# Antibody substitutions against a nuclear transport factor 2 family protein

The target is a nuclear transport factor 2 family protein from Burkholderia, or possibly one domain of it. The site spans a helical patch rich in charged residues and several strands that mix polar and hydrophobic side chains.

Target sequence: MVSSSDALYTRQVDTYLKALERGDVAAICALFTPDARIYSPFLGWMQPKPFFDKVDAASGQSRITPIDICVSTTGARRATGYFVYDWGLKDGSAVQFECVDVFEFDDSGLIERMVIVYDTHPVRSAVGDKYA

Starting antibody Fv: VH: QVQLVQSGAEVKKPGASVKVSCKGSGYTFTDSYIHWVRQAPGQRLEWIGEIQVELRSPKYNQKFKGRVTLTVDISASTAYMELSSLRSEDTAVYYCARTDSEYYYPGMDIWGQGTLVTVSS VL: DVVMTQSPLSLPVTPGEPASISCRSSQSSFPLAISNRYNWYLQKPGQSPQLLIYGLSNRASGVPDRFSGSGSGTDFTLKISRVEAEDVGVYYCMQDYLFPETFGQGTKVEIK

Backbone model:
């Protein structure tokens, strides 16, 4: 059974993915609470504005292809977005990777916590393979 | 019935601007991207840009070097493409087309009828 | 920009026979098949383009099952299992995974 809150969460994730594809930092940040935190594999915990400013600074033009948006089976205020990120870089090159973002929401449907999960294998040449 | 209806043909001189409208009906306009694509005589289709309607957020083909502006009027369910500093090579049929933002792999499934823009001295 | 190259550019066909159009992109979209943002359009004489195939292999609404799309890596194919007279026009392949979105040169299909 999909609750009305779950429908709100899936709509918020969809809006996030569209804003991320456009590189619209203001639209992205409008979805977060003022005290929200984002975990990134390379950057650790950050506040939304500084984090997305860094993403924007590194990015050229990107395409995001949603695969699915899932809601919590436990009743938690949580949803996930699963998507392919065709990440265009400033130098004109591109890196594709699958990404899963885990979102936790406040009572009003704003994002208070996001954890970014992705496979580092496609990007290892830029950061070196620590098992090599 | 889902459709896109464009404004009529235009004849312009080099250096002028043209603004083409594209009115959507039969669907929720904000649940879409509106694309603009042109076709010069005997040439392939060329993508000009797109606008995410809900966010009013455009992306452009850099070939146009800032000569193109894409906007929307959500209350009128209408998208606009303005192309400035017209050149003779801008003579083409200009199409608007939508992709449905609720689909994972959307194609441009609805196209306007096209607007002929002729640029001649 | 991703260059989309079609072959052949002209395709005379006999009704009832199969037809095949190839398209090649200058860049691989990626090794994963999950996001294959390749499309096929048909532009009949005097008409706007119409969507045939989206996402590599999905038929658009109302498109007959004689049309099919397939491919991997940089190579994509549109097949028509049995050509009909109404299938004449110019076929375009297209990618929309990188900006700017780009089309192939077109393949003119006509009855011989």
């Amino acid at each position: 059974m999909v609750s009305s809150s779950d429908a709100l969460y899936t709509r918020q994730v969809d809006t996030y993915l569209k804003a991320l594809e456009r590189g619209d930092v203001a639209a992205i940040c409008a979805l977060f609470t003022p005290d929200a935190r984002i975990y990134s594999p390379f950057l650790g915990w950050m506040q939304p504005k500084p984090f997305f400013d860094k993403v924007d600074a590194a990015s050229g033009q990107s395409r995001i292809t949603p695969i699915d948006i899932c809601v919590s089976t436990t009743g938690a205020r949580r949803a996930t977005g699963y998507f392919v990120y065709d990440w265009g870089l400033k130098d004109g090159s591109a890196v594709q990777f699958e990404c899963v973002d885990v979102f936790e929401f406040d009572d009003s449907g704003l994002i208070e916590r996001m954890v970014i999960v992705y496979d580092t294998h496609p990007v290892r040449s830029a950061v070196g393979d620590k098992y090599a | 019935q889902v459709q896109l209806v464009q404004s009529g043909a235009e004849v312009k001189k080099p250096g002028a601007s043209v603004k083409v409208s594209c009115k959507g009906s039969g669907y929720t306009f904000t649940d879409s991207y509106i694309h603009w694509v042109r076709q010069a005589p005997g040439q392939r289709l060329e993508w000009i840009g797109e606008i995410q309607v809900e966010l009013r957020s455009p992306k452009y083909n850099q070939k146009f070097k800032g000569r193109v502006t894409l906007t929307v009027d959500i209350s009128a369910s209408t998208a606009y493409m303005e192309l400035s500093s017209l050149r003779s090579e801008d003579t083409a049929v200009y199409y608007c087309a939508r992709t449905d933002s609720e689909y994972y792999y959307p194609g441009m499934d609805i196209w306007g009828q096209g607007t002929l823009v002729t640029v001649s001295s | 920009d991703v260059v989309m190259t079609q072959s052949p550019l002209s395709l005379p066909v006999t009704p009832g026979e199969p037809a095949s159009i190839s398209c090649r992109s200058s860049q691989s979209s990626f090794p994963l098949a999950i996001s294959n943002r390749y499309n096929w359009y048909l532009q009949k004489p005097g008409q706007s383009p119409q969507l045939l195939i989206y996402g590599l292999s999905n038929r658009a609404s109302g498109v007959p099952d004689r049309f099919s799309g397939s491919g991997s890596g940089t190579d994509f194919t549109l097949k028509i299992s049995r050509v009909e007279a109404e299938d004449v026009g110019v076929y375009y392949c297209m990618q929309d995974y990188l900006f700017p979105e780009t089309f192939g040169q077109g393949t003119k299909v006509e009855i011989k």

All structures and binding effects here are inferred by computation, not observed in experiments. Numbering runs sequentially along each chain, and antibody positions are marked VH or VL. Each round is compared with the working design, the best variant up to that point.

1. What does VL Y97F do to the interaction? Result: It is predicted to tighten it. In CDR-L3, the tyrosine only grazes target R63 and D86, whereas phenylalanine rests against D86. Dropping the hydroxyl may let the ring settle closer, although VL L32 loses its contact with target E98. The substitution is kept.

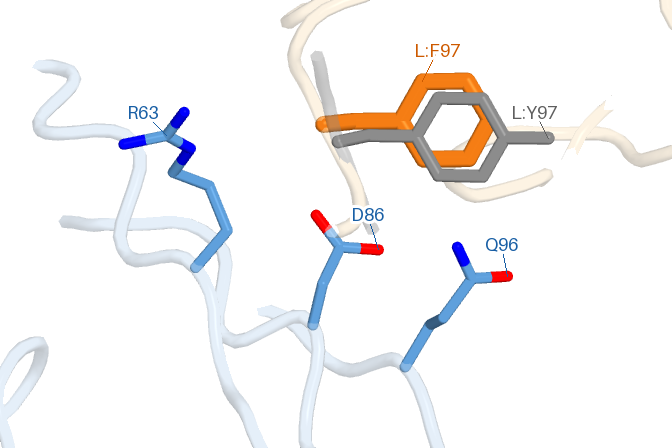
VL Y97F is shown near target R63, D86 and Q96, with the old side chain gray, the new one orange and target residues blue. These views use one predicted model apiece and draw its polar contacts as dashes; the description keeps to bonds found in a majority of the models.

2. What binding outcome is expected for VL A33R? Result: Binding is likely comparable to the working design. This CDR-L1 alanine brushes target V84 and E98, while arginine hydrogen-bonds to target Y82 and forms a salt bridge with E98. The cost of desolvating and ordering a long side chain may cancel those gains. Alanine stays.

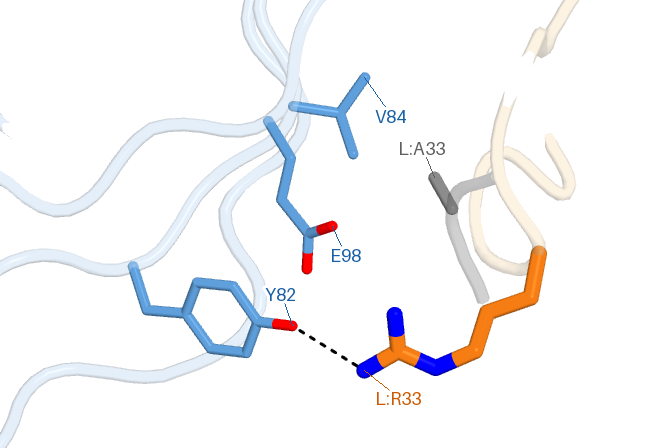
VL A33R is shown with target Y82, V84 and E98.

3. Does VH L55I/VL S35V gain or lose affinity? Result: It loses a great deal of predicted affinity. Beforehand, VH L55 in CDR-H2 lies against target K18 and A19, and VL S35 in CDR-L1 against target T65. Both replacements are beta-branched and might fit poorly, but the variant cannot be placed reliably, and neither can be blamed alone. Both are dropped.

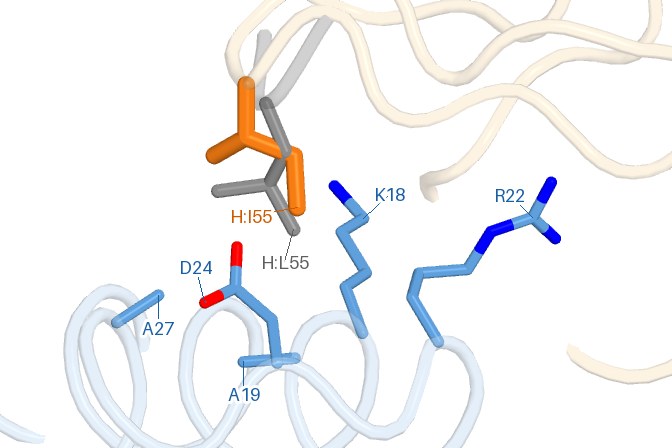
VH L55I is overlaid on the earlier pose, near target K18, A19 and A27.

4. How does VL F30H affect the interaction? Result: It is predicted to loosen it. The CDR-L1 phenylalanine covers target Q96, F97 and E98. The variant's binding geometry is uncertain, but a smaller, more polar ring plausibly covers this strand less well. Phenylalanine remains.

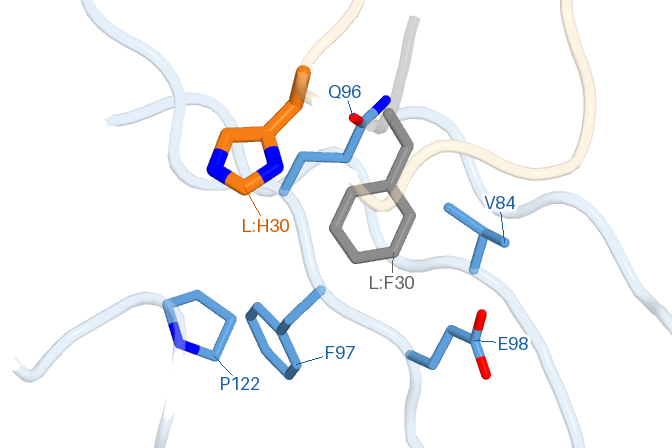
VL F30H is shown beside target V84, Q96, F97 and E98.

5. How is VH Q52F/VL N36R expected to bind? Result: Binding is likely improved. In CDR-H2, glutamine touches target R22, while phenylalanine reaches both K18 and R22, perhaps along their hydrocarbon stems. Neither residue at VL 36, in CDR-L1, makes a steady contact here. VH L55 trades target K18 for A27, and VH Y105 gains a hydrogen bond to the target P66 backbone. VH Y33 loses its hydrogen bond to target E21, and VH E50 its salt bridge to target R63. The credit cannot be divided, and both substitutions carry forward.

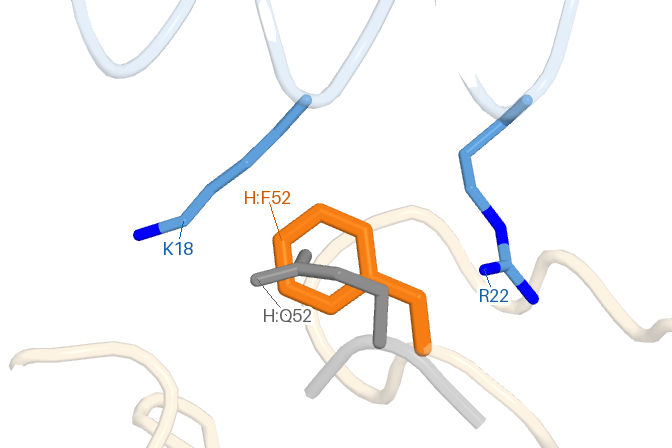
VH Q52F is shown with target K18 and R22.

6. Does VH S57Q gain or lose affinity? Result: Predicted affinity falls sharply. This CDR-H2 serine sits against target R22 and hydrogen-bonds to it through both backbone and side chain. Glutamine may be too long for that arrangement, though no dependable model of the complex emerges. Serine stays.

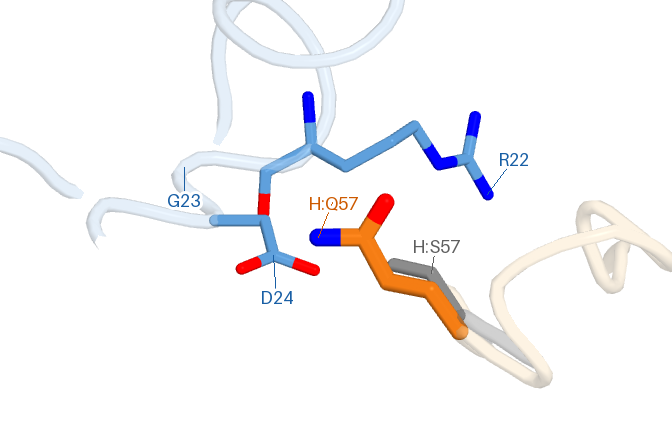
VH S57Q is overlaid on the earlier pose, beside target R22, G23 and D24.

7. What does VL F30Y/F99N do to the interaction? Result: It is predicted to loosen it greatly. VL F30 covers target V84 and Q96 through E98, while VL F99 in CDR-L3 leans on target S62 and R63. Adding a hydroxyl to one ring and replacing the other with an amide could disturb either patch. The variant's placement is unresolved and the effects are inseparable. Neither is kept.

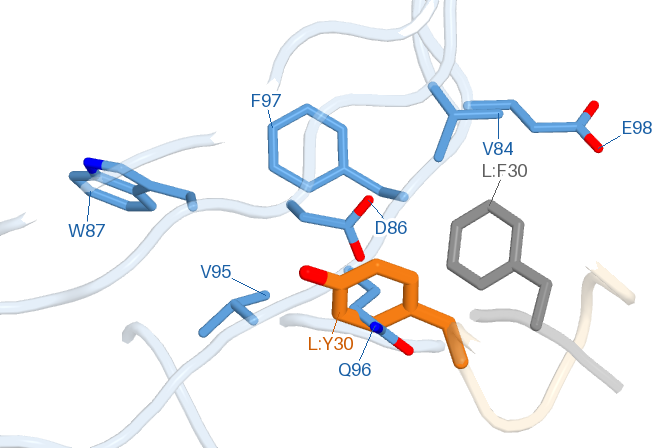
VL F30Y is overlaid on the earlier pose, near target V84, Q96, F97 and E98.

8. What outcome is expected for VH L55Y? Result: Binding is likely much impaired. Leucine now nestles against target A19 and A27, small nonpolar residues that suit an aliphatic partner. Tyrosine may be too bulky or polar there, although the variant's geometry is uncertain. Leucine remains.

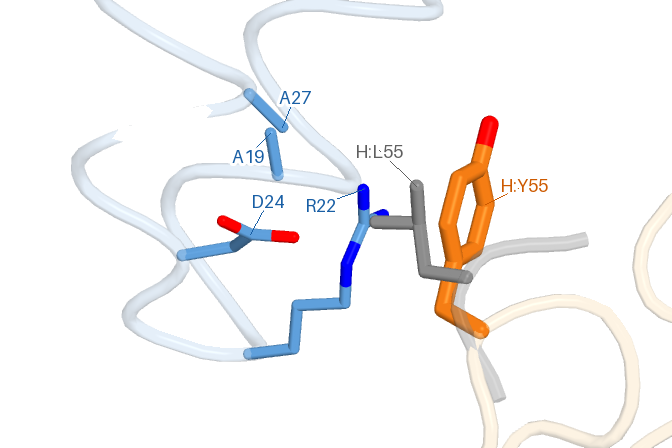
VH L55Y is shown with target A19, R22, D24 and A27.

9. Does VH S57R raise or lower affinity? Result: It lowers predicted affinity steeply. Arginine removes the hydroxyl that bonds to target R22 and would put like charges together. No trustworthy structure is available, but neutral glutamine also fares badly, so size or the missing hydroxyl is the simpler shared explanation. The working design is unchanged.

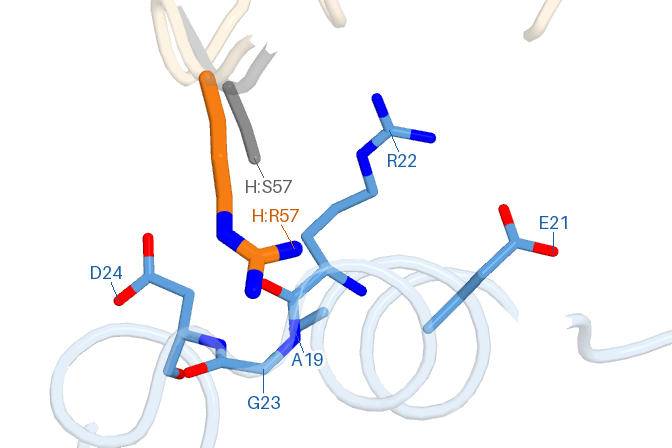
VH S57R is overlaid on the earlier pose, near target E21, R22 and D24.

10. How does VL F99T affect the interaction? Result: It is predicted to loosen it severely. Threonine probably cannot replace the broad ring lying on target S62 and R63, though the variant has no reliable placement. Losing this ring may therefore also have contributed in round 7. Phenylalanine stays.

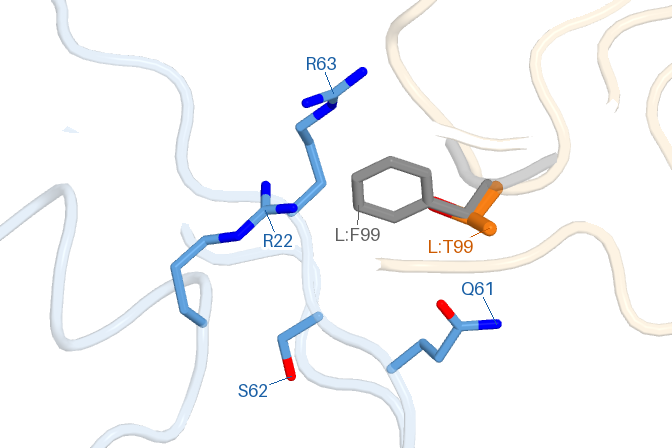
VL F99T is overlaid on the earlier pose, beside target Q61, S62 and R63.

11. How is VH K59N/VL R37D expected to bind? Result: Binding is likely far weaker. At VH 59 in CDR-H2, asparagine still touches target R22 but lacks lysine's hydrogen bond to the E21 backbone. VL R37 in CDR-L1, despite its like charge, lies against target R63, and it hydrogen-bonds to T65 and the I64 backbone. Aspartate keeps none of this. The antibody shifts, and VH Y105 loses target T65 and P66. New salt bridges, from VH E50 to target R63 and VL R36 to target E21, apparently cannot compensate. The pair is dropped, with each one's share unknown.

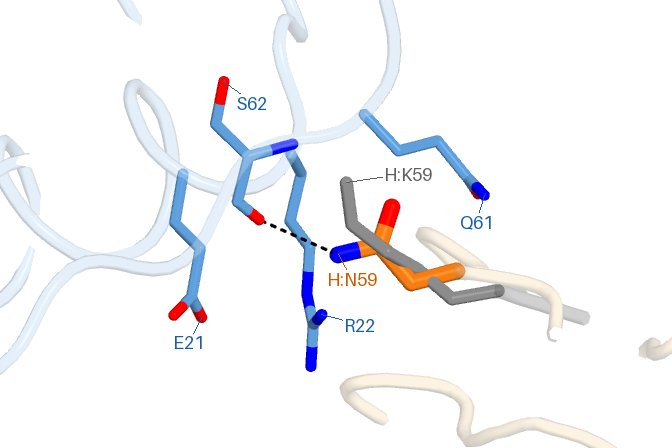
VH K59N is shown with target E21, R22, Q61 and S62.

12. Does VL L32H gain or lose affinity? Result: Neither; predicted affinity is conserved. This CDR-L1 position has no lasting target contact with either side chain, which may explain its tolerance. A new hydrogen bond from VH K59 to the target S62 backbone brings no evident benefit. Leucine stays.

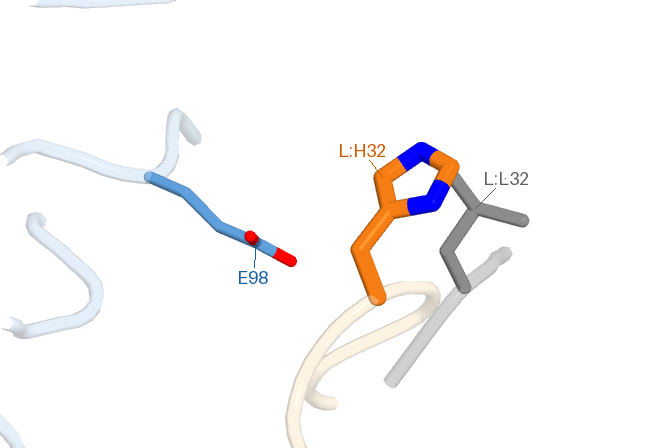
VL L32H is shown with target E98.

13. What does VH F52Y do to the interaction? Result: Nothing notable; it is predicted to hold. Both rings rest on target K18 and R22, suggesting that the ring does the work and the hydroxyl adds little. Phenylalanine is retained.

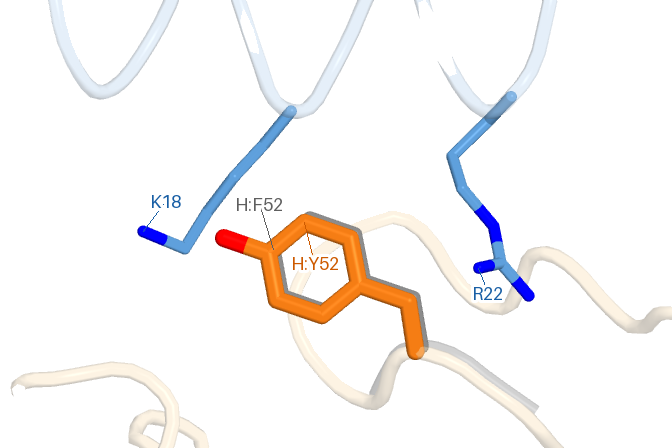
VH F52Y is shown beside target K18 and R22.

14. What outcome is expected for VL I34L/E101D? Result: Binding is likely impaired. In CDR-L1, isoleucine touches target I67 and V84, but leucine reaches only I67. In CDR-L3, the shorter aspartate preserves the salt bridge to target R63. VH E50 also gains a bridge to R63, while VL F99 loses target S62 and VH K59 nears the like-charged target R22. Reduced packing may explain the decline, but neither substitution is isolated. Both are dropped.

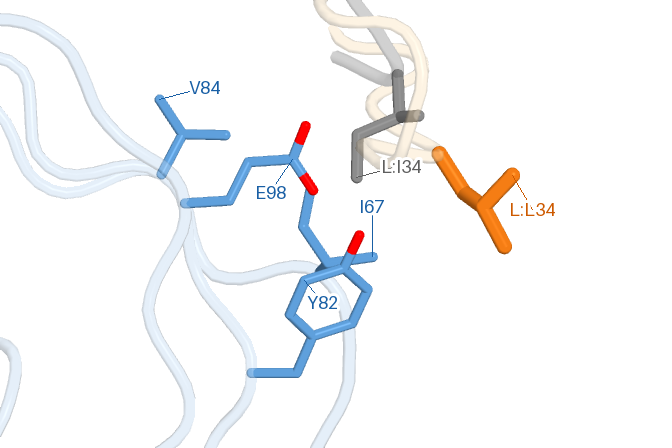
VL I34L is shown with target I67, Y82, V84 and E98.

15. Does VL D96S gain or lose affinity? Result: It gains a great deal of predicted affinity. Both CDR-L3 residues hydrogen-bond to target R63 through their backbone, so the direct contact does not explain this. Elsewhere, VH E50 gains a salt bridge to target R63, and VH E102 gains one to target K18 while approaching the like-charged D14. VH Y105 loses target T65 and P66. Removing a negative charge may let the surrounding charges pair more favorably. Serine is kept.

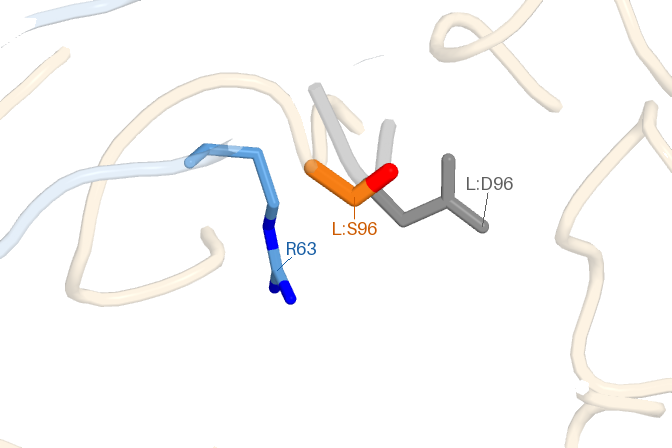
VL D96S is shown with target R63.

The best design overall carries VH Q52F and VL N36R/D96S/Y97F, and is predicted to bind far better than the start.

Final sequence: VH: QVQLVQSGAEVKKPGASVKVSCKGSGYTFTDSYIHWVRQAPGQRLEWIGEIFVELRSPKYNQKFKGRVTLTVDISASTAYMELSSLRSEDTAVYYCARTDSEYYYPGMDIWGQGTLVTVSS VL: DVVMTQSPLSLPVTPGEPASISCRSSQSSFPLAISRRYNWYLQKPGQSPQLLIYGLSNRASGVPDRFSGSGSGTDFTLKISRVEAEDVGVYYCMQSFLFPETFGQGTKVEIK

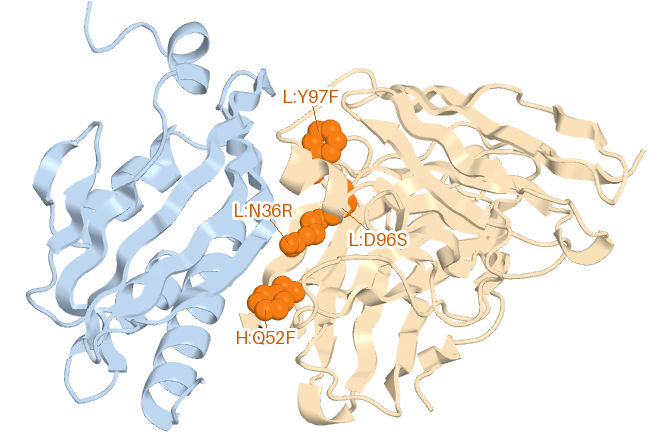
The final complex is shown with the target pale blue, the antibody pale orange and side chains that differ from the start as orange spheres.

On the target's helical patch, the predictions favor an aromatic ring at VH 52 against K18 and R22, leucine at VH 55 against A19 and A27, and a small hydrogen-bonding serine at VH 57 beside R22. Acidic VH E50 and E102 supply salt bridges.

On the strands, they favor phenylalanine at VL 30, 97 and 99, and serine over aspartate at VL 96. VL E101 pairs with target R63, and VL R37 bonds to target I64 and T65. In the confidently modelled final complex, VL R36 also bonds to the backbone of target P66 and I67, though its separate value is untested.

The predictions argue against enlarging VH 55 or 57, putting smaller polar residues at VL 30 or 99, and assuming that an extra salt bridge must strengthen binding.